# Recognition of an ABM domain-containing protein by a minibinder

Target, an ABM domain-containing protein from Pseudomonadota: MPNDLVIIALVQAKPGHERALVQAQAKLVQVVREQPGCISYELHEAIDQPGRVVFFERWLDRTSWERHMRGGHMDAFRANAGPLIGAFELLQLRQVA

Starting minibinder: SSSYFDFKMNLIDFKSAAREVAKTGDEKYARKAFEYFVKLLKEAKGNPELLERARAALEEVIEMLREAAERAAQ

Folding the sequences together gives this model.
């Protein structure tokens, strides 16, 4: 069983901001995939709910994920895309099976 | 424009900077943890529920650092 840190982030765009948010999120994915300790970083869009996305991430450890979260690319994302976000939840997980 | 998203992100970063202090004792991360906590208080201003979450996060950080100090003394 992998000991990787798994992150699931669930996001809903504010009404009318669905396309702008997902475009910003897609750009973020490209940057995050190059961050130290990032194993995978995937953006998934809900099939029947515009602006509803899930980030599915794997990181070598919590330290690398936390460094990414404090990084300048996240500061920029928060400034530009944060106002478009209506709902946000984040789970830190360990794979069991 | 503060939001629950910003609060959650700063909450994560507050705890992560505190973990770096616990691991390394590096004063740079202590300063960063303080800066993130100040942001939590600003975003929680006027919101008792968010203020309570910020207080609870501070208590977690205090316990984390106390435990790290105890391990270092042993």
């Amino acid at each position: 069983m992998p000991n990787d840190l798994v992150i699931i982030a669930l996001v809903q765009a504010k009404p009318g901001h669905e396309r702008a948010l997902v475009q910003a999120q897609a750009k973020l994915v490209q940057v995050v995939r190059e961050q130290p300790g990032c194993i995978s970083y995937e953006l998934h869009e809900a099939i029947d709910q515009p602006g509803r996305v899930v980030f599915f991430e794997r990181w070598l450890d919590r330290t690398s994920w936390e460094r990414h979260m404090r990084g300048g690319h996240m500061d920029a994302f928060r400034a530009n895309a944060g106002p478009l976000i209506g709902a946000f939840e984040l789970l830190q997980l360990r794979q069991v099976a | 424009s503060s939001s629950y998203f910003d609060f959650k992100m700063n909450l994560i970063d507050f705890k992560s900077a505190a973990r770096e202090v616990a691991k390394t004792g590096d004063e740079k991360y202590a300063r960063k943890a303080f800066e993130y906590f100040v942001k939590l208080l600003k975003e929680a201003k006027g919101n008792p529920e968010l203020l309570e979450r910020a207080r609870a996060a501070l208590e977690e950080v205090i316990e984390m650092l106390r435990e790290a100090a105890e391990r270092a003394a042993q």

All structures and effects on binding described here were predicted by computation, and none was measured.

## Helix 1 and the scaffold behind it

The first step changed binder methionine 9 to glutamate. In helix 1, the methionine had rested against the target's Met69, Arg78 and Phe88. Predicted affinity fell, and the starting design remained the baseline, the best design so far and the parent of the next step. The variant could not be placed reliably on the target, probably because a carboxylate was costly to bury in this largely nonpolar patch.

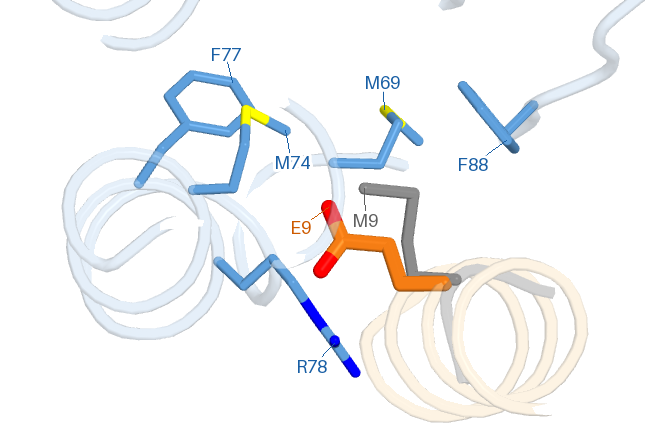
Methionine 9 (gray) to glutamate (orange), overlaid on the earlier pose, with target Met69, Met74, Phe77, Arg78 and Phe88 in blue. Only one of the repeated predictions is pictured each time, with dashes for its possible hydrogen bonds; the discussion ignores those that don't recur across predictions.

Next came glutamate 63 to arginine, at a position in binder helix 3 with no consistent target contact. The replacement was predicted to be harmless but was not kept. Arginine found no partner either, which may explain why reversing the charge mattered so little.

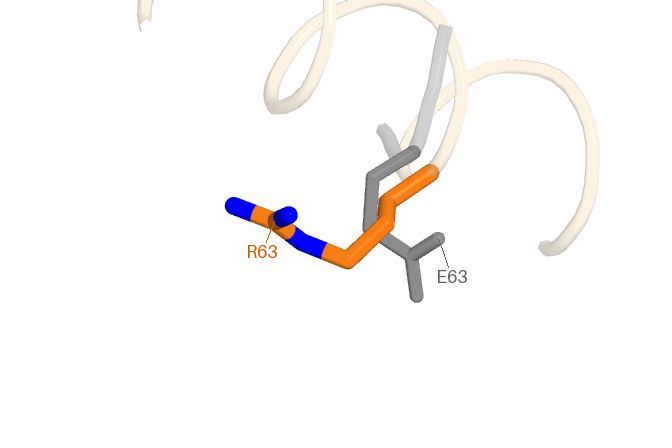
Glutamate 63 to arginine, with no target residue nearby.

Binder serine 16, in helix 1, lay against target Glu66 and hydrogen-bonded to Arg70. When it was changed to glycine, predicted affinity rose sharply, and the variant became the baseline. Gly16 formed a hydrogen bond to Arg70 through its backbone. Glycine usually destabilizes helices, but removing the side chain may have let this one sit more comfortably against the target.

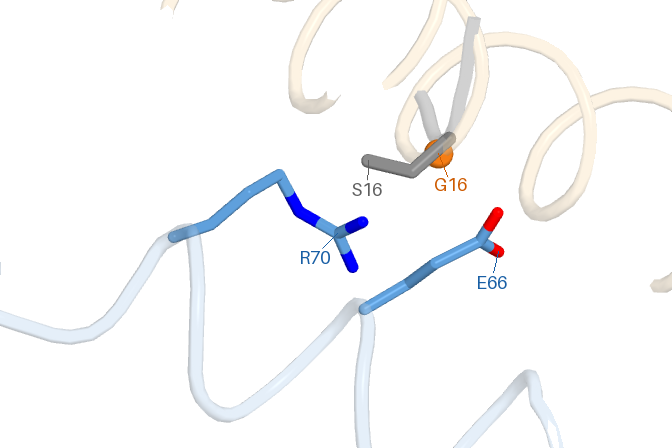
Serine 16 to glycine, beside target Glu66 and Arg70.

## The aromatic and aliphatic contacts

In binder helix 2, tyrosine 36 to glutamine replaced a residue that leaned on target Arg70. Predicted affinity dropped steeply, and tyrosine was retained. Glutamine made no lasting contact with the target, suggesting that the broad ring offered the arginine a surface that a flexible amide could not.

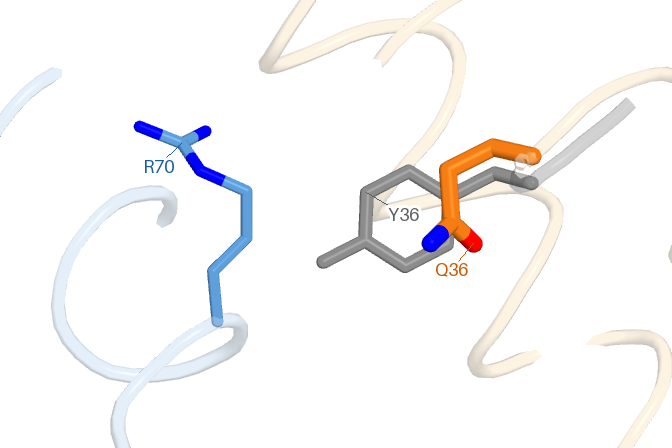
Tyrosine 36 to glutamine, with target Arg70.

Phenylalanine 5 to isoleucine altered a helix 1 residue nestled among the target's Arg78, Gly82, Ile85 and Phe88. The step was predicted to be very harmful and was discarded. Isoleucine touched Ile85, Gly86, Ala87 and Phe88 instead. Binder Lys8 gained a hydrogen bond to the backbone of target Phe88 and a salt bridge to Glu89, while binder Met9 lost target Met69. The smaller, branched side chain apparently favored the target's strand and failed to span the gap to the helix bearing Arg78.

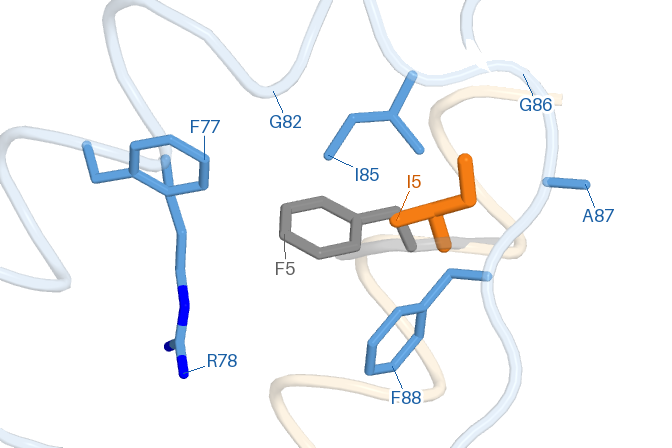
Phenylalanine 5 to isoleucine, among target Phe77, Arg78, Gly82, Ile85, Gly86, Ala87 and Phe88.

Two turns along, binder isoleucine 12 fitted against the target's Trp65, Met69 and Leu90. Changing it to serine brought a large fall in predicted affinity, so the baseline stood. No dependable bound arrangement emerged. A small hydroxyl side chain presumably left this hydrophobic patch poorly covered.

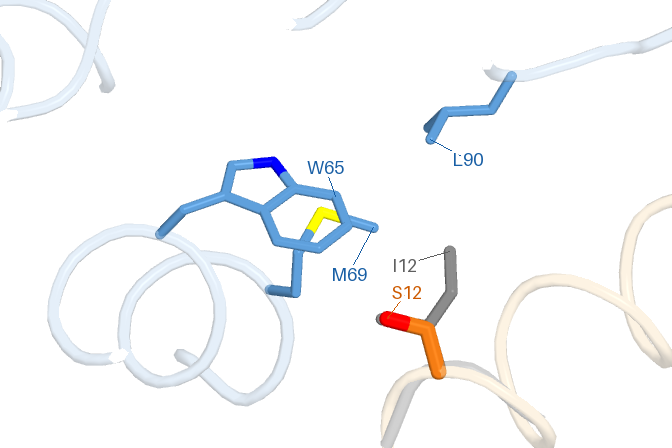
Isoleucine 12 to serine, overlaid on the earlier pose, with target Trp65, Met69 and Leu90.

## Around target Arg78, and positions outside the contact face

The following step took binder aspartate 13 to threonine. The aspartate had touched target Arg70 and formed a salt bridge with Arg78. Predicted affinity fell, and the replacement was dropped. Threonine still reached Arg70 but could not supply the salt bridge, and binder Gly16 and Tyr36 both lost their contacts with Arg70. The charge pair may therefore have helped to position its neighbors.

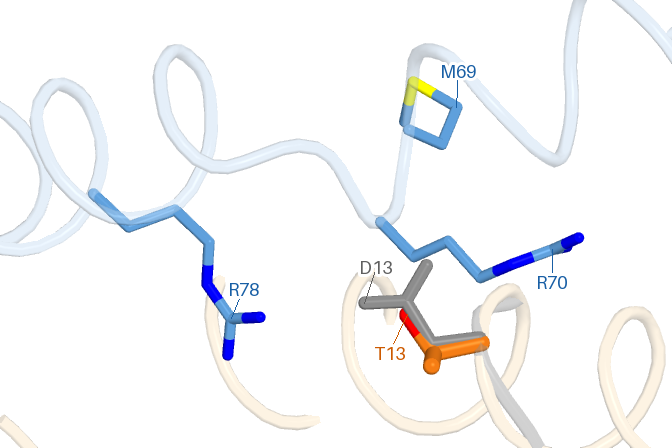
Aspartate 13 to threonine, with target Met69, Arg70 and Arg78.

Binder asparagine 10 was then changed to aspartate. Although it had hydrogen-bonded to target Arg78 in the starting design, it had no persistent contact in the current baseline. The replacement was predicted to be helpful and joined Gly16 in a new baseline. Asp10 formed a salt bridge with Arg78, so the gain plausibly came from adding a complementary charge with almost no change in shape.

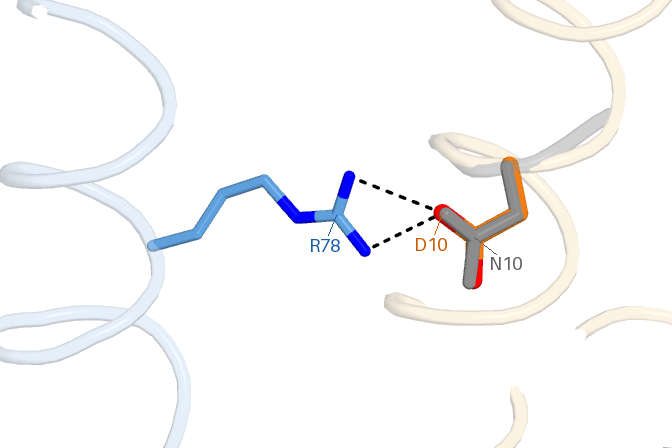
Asparagine 10 to aspartate, beside target Arg78.

Aspartate 13 to asparagine returned to the binder residue that lay against target Arg70 and paired with Arg78. This time predicted affinity fell a long way, and aspartate stayed. The binder shifted on the target, leaving Asn13 without a regular partner. Binder Met9 parted from target Phe88, Tyr36 left Arg70, and Lys23 lost its hydrogen bond to target Thr63. Since even a close neutral mimic could not substitute, the negative charge appeared to be what mattered.

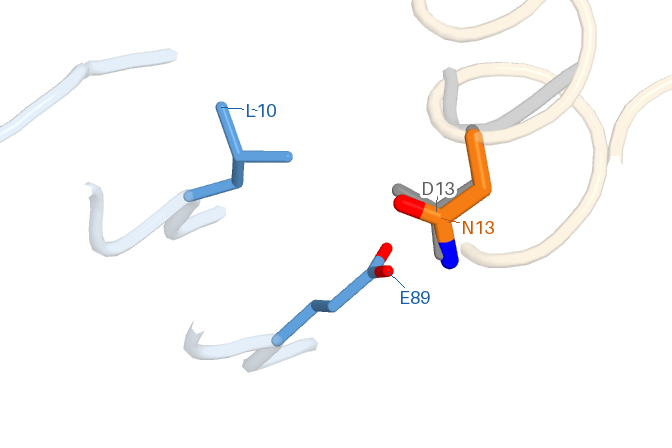
Aspartate 13 to asparagine, with the earlier binder overlaid on the new pose and target Leu10 and Glu89 drawn.

In a binder loop, asparagine 47 to serine changed a residue that did not engage the target. Predicted affinity was about level, and the baseline was unchanged. Serine also stayed out of contact, and either small polar residue seemed to suit the loop.

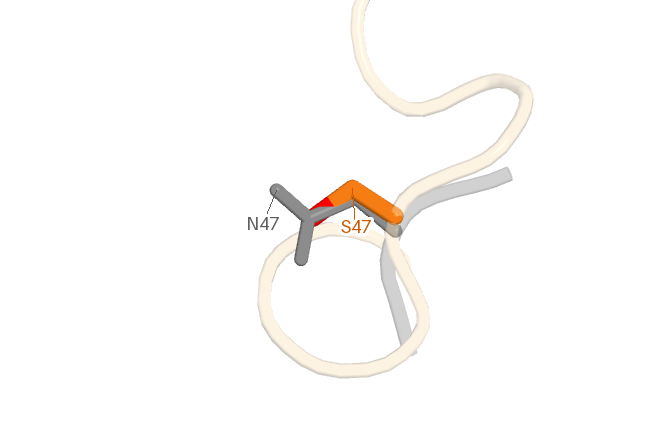
Asparagine 47 to serine, with no target residue in range.

Binder phenylalanine 5, still seated against target Arg78, Gly82, Ile85 and Phe88, was next changed to threonine. A severe fall in predicted affinity ruled the replacement out. The variant had no well-defined position on the target. Together with the isoleucine result, this suggested that short, branched side chains lacked the reach and surface of the ring.

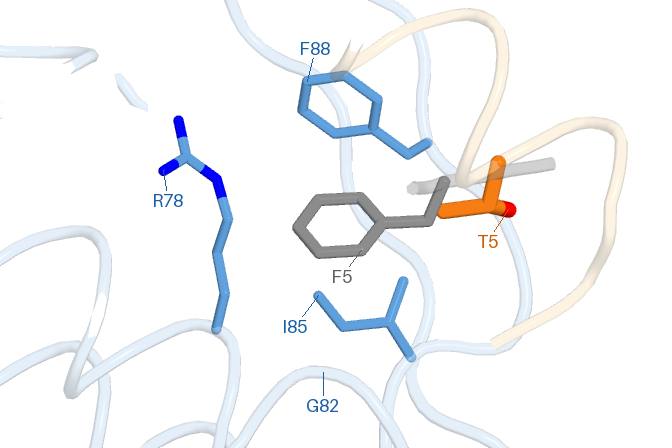
Phenylalanine 5 to threonine, with target Arg78, Gly82, Ile85 and Phe88.

Glutamate 52 to arginine reversed a charge in binder helix 3, at a site without stable target contacts. It was predicted to be harmless and was not carried forward. Arg52 likewise touched nothing consistently, and was probably too remote for its charge to count.

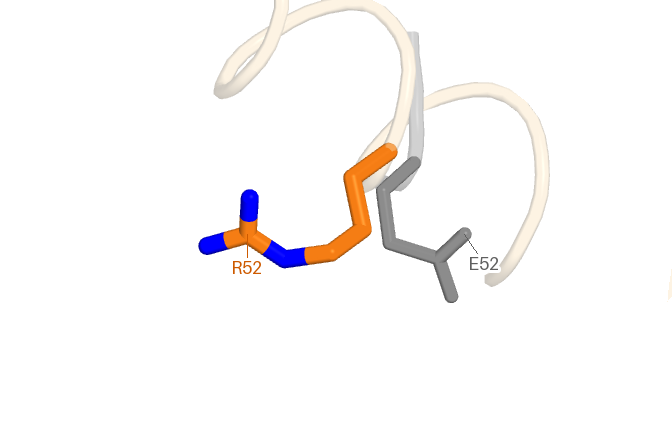
Glutamate 52 to arginine, with no target residue close by.

Farther along the same helix, methionine 64 to isoleucine changed another residue lacking a target partner. Predicted affinity rose, and Ile64 entered the baseline alongside Asp10 and Gly16. Isoleucine made no sustained contact either, although binder Lys23 now rested against target Thr63 instead of hydrogen-bonding to it. These contacts did not explain the gain; altered packing within the binder was one possibility.

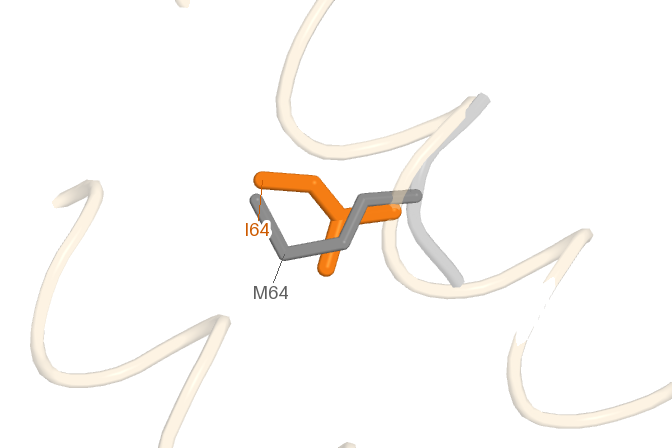
Methionine 64 to isoleucine, with no target residue near enough to draw.

## Toward the ends of helix 1, and the flanking helix

Arginine 19 to lysine preserved the charge of a binder residue that formed a salt bridge with target Glu66 and lay against the similarly charged Arg62. The replacement was predicted to be strongly harmful and was rejected. No convincing placement of the variant was found. Positive charge alone seemed insufficient, perhaps because the flat guanidinium group of arginine can both pair with a carboxylate and stack against another arginine.

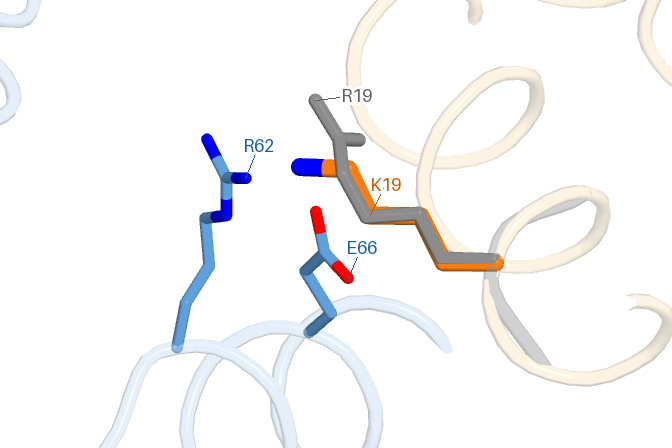
Arginine 19 to lysine, overlaid on the earlier pose, with target Arg62 and Glu66.

Binder aspartate 6 held target Arg78 through a salt bridge and a hydrogen bond involving the backbone. Its change to asparagine left predicted affinity much as it was, and the baseline kept aspartate. Asn6 only grazed Arg78. With binder Asp10 and Asp13 already paired to that arginine, the extra charge may have been redundant.

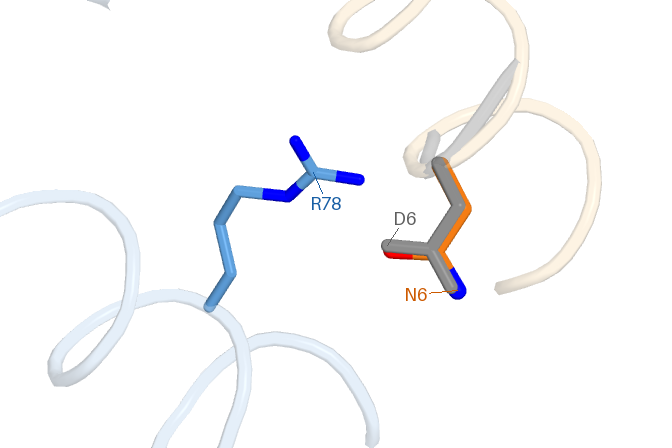
Aspartate 6 to asparagine, beside target Arg78.

Serine 2 to glutamine lengthened a binder side chain that had just brushed the target's Lys14, Gly82, Pro83 and Ile85. Predicted affinity scarcely moved, and the variant was set aside. Glutamine settled against Gly82 and Pro83, and binder Lys8 gained a salt bridge with target Glu89. Such peripheral contacts may have repaid little more than the cost of ordering flexible side chains.

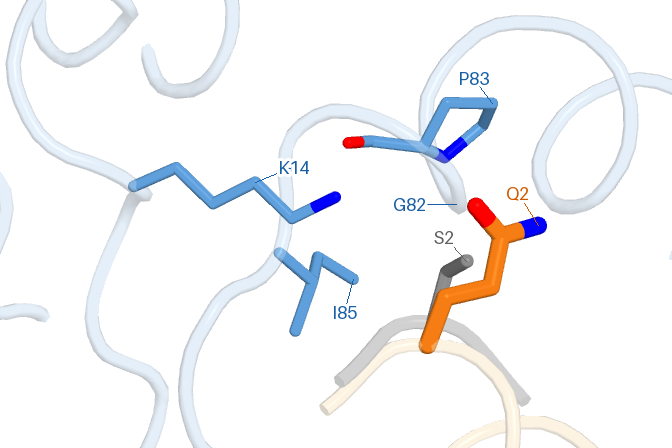
Serine 2 to glutamine, with target Lys14, Gly82, Pro83 and Ile85.

Arginine 19 to threonine put a short, neutral side chain where the binder had met target Arg62 and Glu66. Predicted affinity plunged, and arginine remained. As with lysine, the bound arrangement was uncertain, consistent with a need for both the length and the head group of arginine.

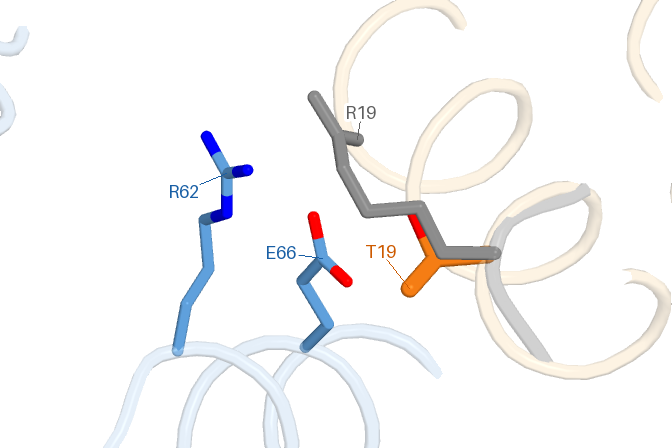
Arginine 19 to threonine, overlaid on the earlier pose, with target Arg62 and Glu66.

Tyrosine 36 to glutamine was tried again, now in a binder carrying Asp10 and Ile64, with the tyrosine still against target Arg70. It was once more predicted to be very harmful and was not adopted. Glutamine again failed to hold the target, so the gains elsewhere had apparently not made the ring dispensable.

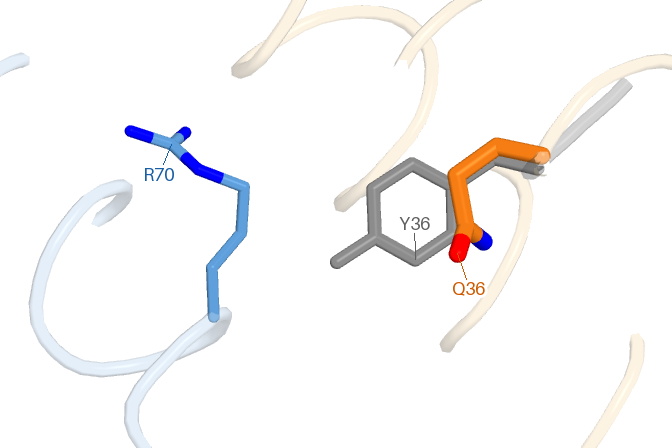
Tyrosine 36 to glutamine in the later baseline, with target Arg70.

Also in binder helix 2, phenylalanine 34 to lysine replaced a ring that had no regular target contact. The step was predicted to be harmless, and the baseline stood. Lysine found no partner, and binder Glu20 ceased to rest against target Arg67 at little apparent cost. Unlike Tyr36, this aromatic residue seemed to play little part in recognition.

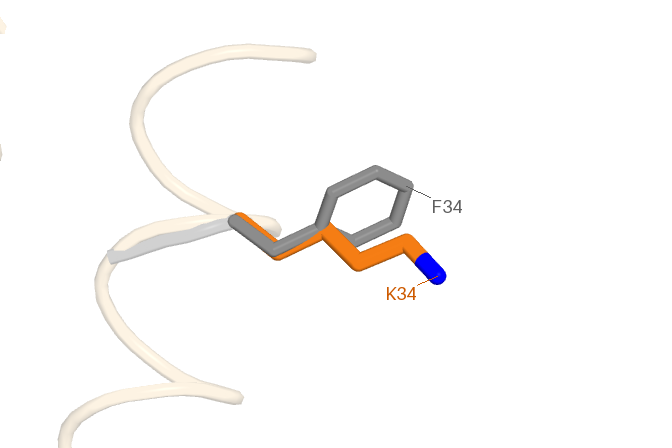
Phenylalanine 34 to lysine, with no target residue in the vicinity.

## The interface as a whole

The best design combined serine 16 to glycine, asparagine 10 to aspartate and methionine 64 to isoleucine. Its predicted affinity was far above that of the starting design, and its interface was modelled with confidence.

Final minibinder: SSSYFDFKMDLIDFKGAAREVAKTGDEKYARKAFEYFVKLLKEAKGNPELLERARAALEEVIEILREAAERAAQ

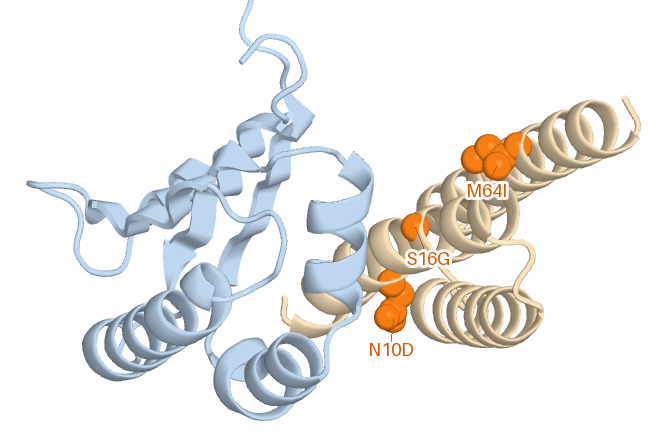
The final complex, with the target pale blue, the binder pale orange and side chains that differ from the start as orange spheres.

The predictions favored a binder whose first helix presented a nonpolar stripe: a large aromatic ring at position 5 between target Arg78 and Phe88, methionine at 9 against Met69 and Phe88, and a bulky aliphatic residue at 12 against Trp65, Met69 and Leu90. Beside that stripe, they favored carboxylates at binder positions 10 and 13 for target Arg78, whereas the one at 6 was dispensable. Target Arg70 was best served by glycine at binder position 16 and tyrosine at 36, and target Arg62 and Glu66 by arginine at 19. Away from the interface, isoleucine was preferred to methionine at 64, for reasons that remained unclear.

By the same predictions, the binder changes to avoid were smaller, branched residues at 5, a charge at 9, a small polar residue at 12, loss of the negative charge at 13, loss of the ring at 36, and replacement of Arg19, even by lysine. Positions 2, 34, 47, 52 and 63 each tolerated the replacement tried, without clear benefit.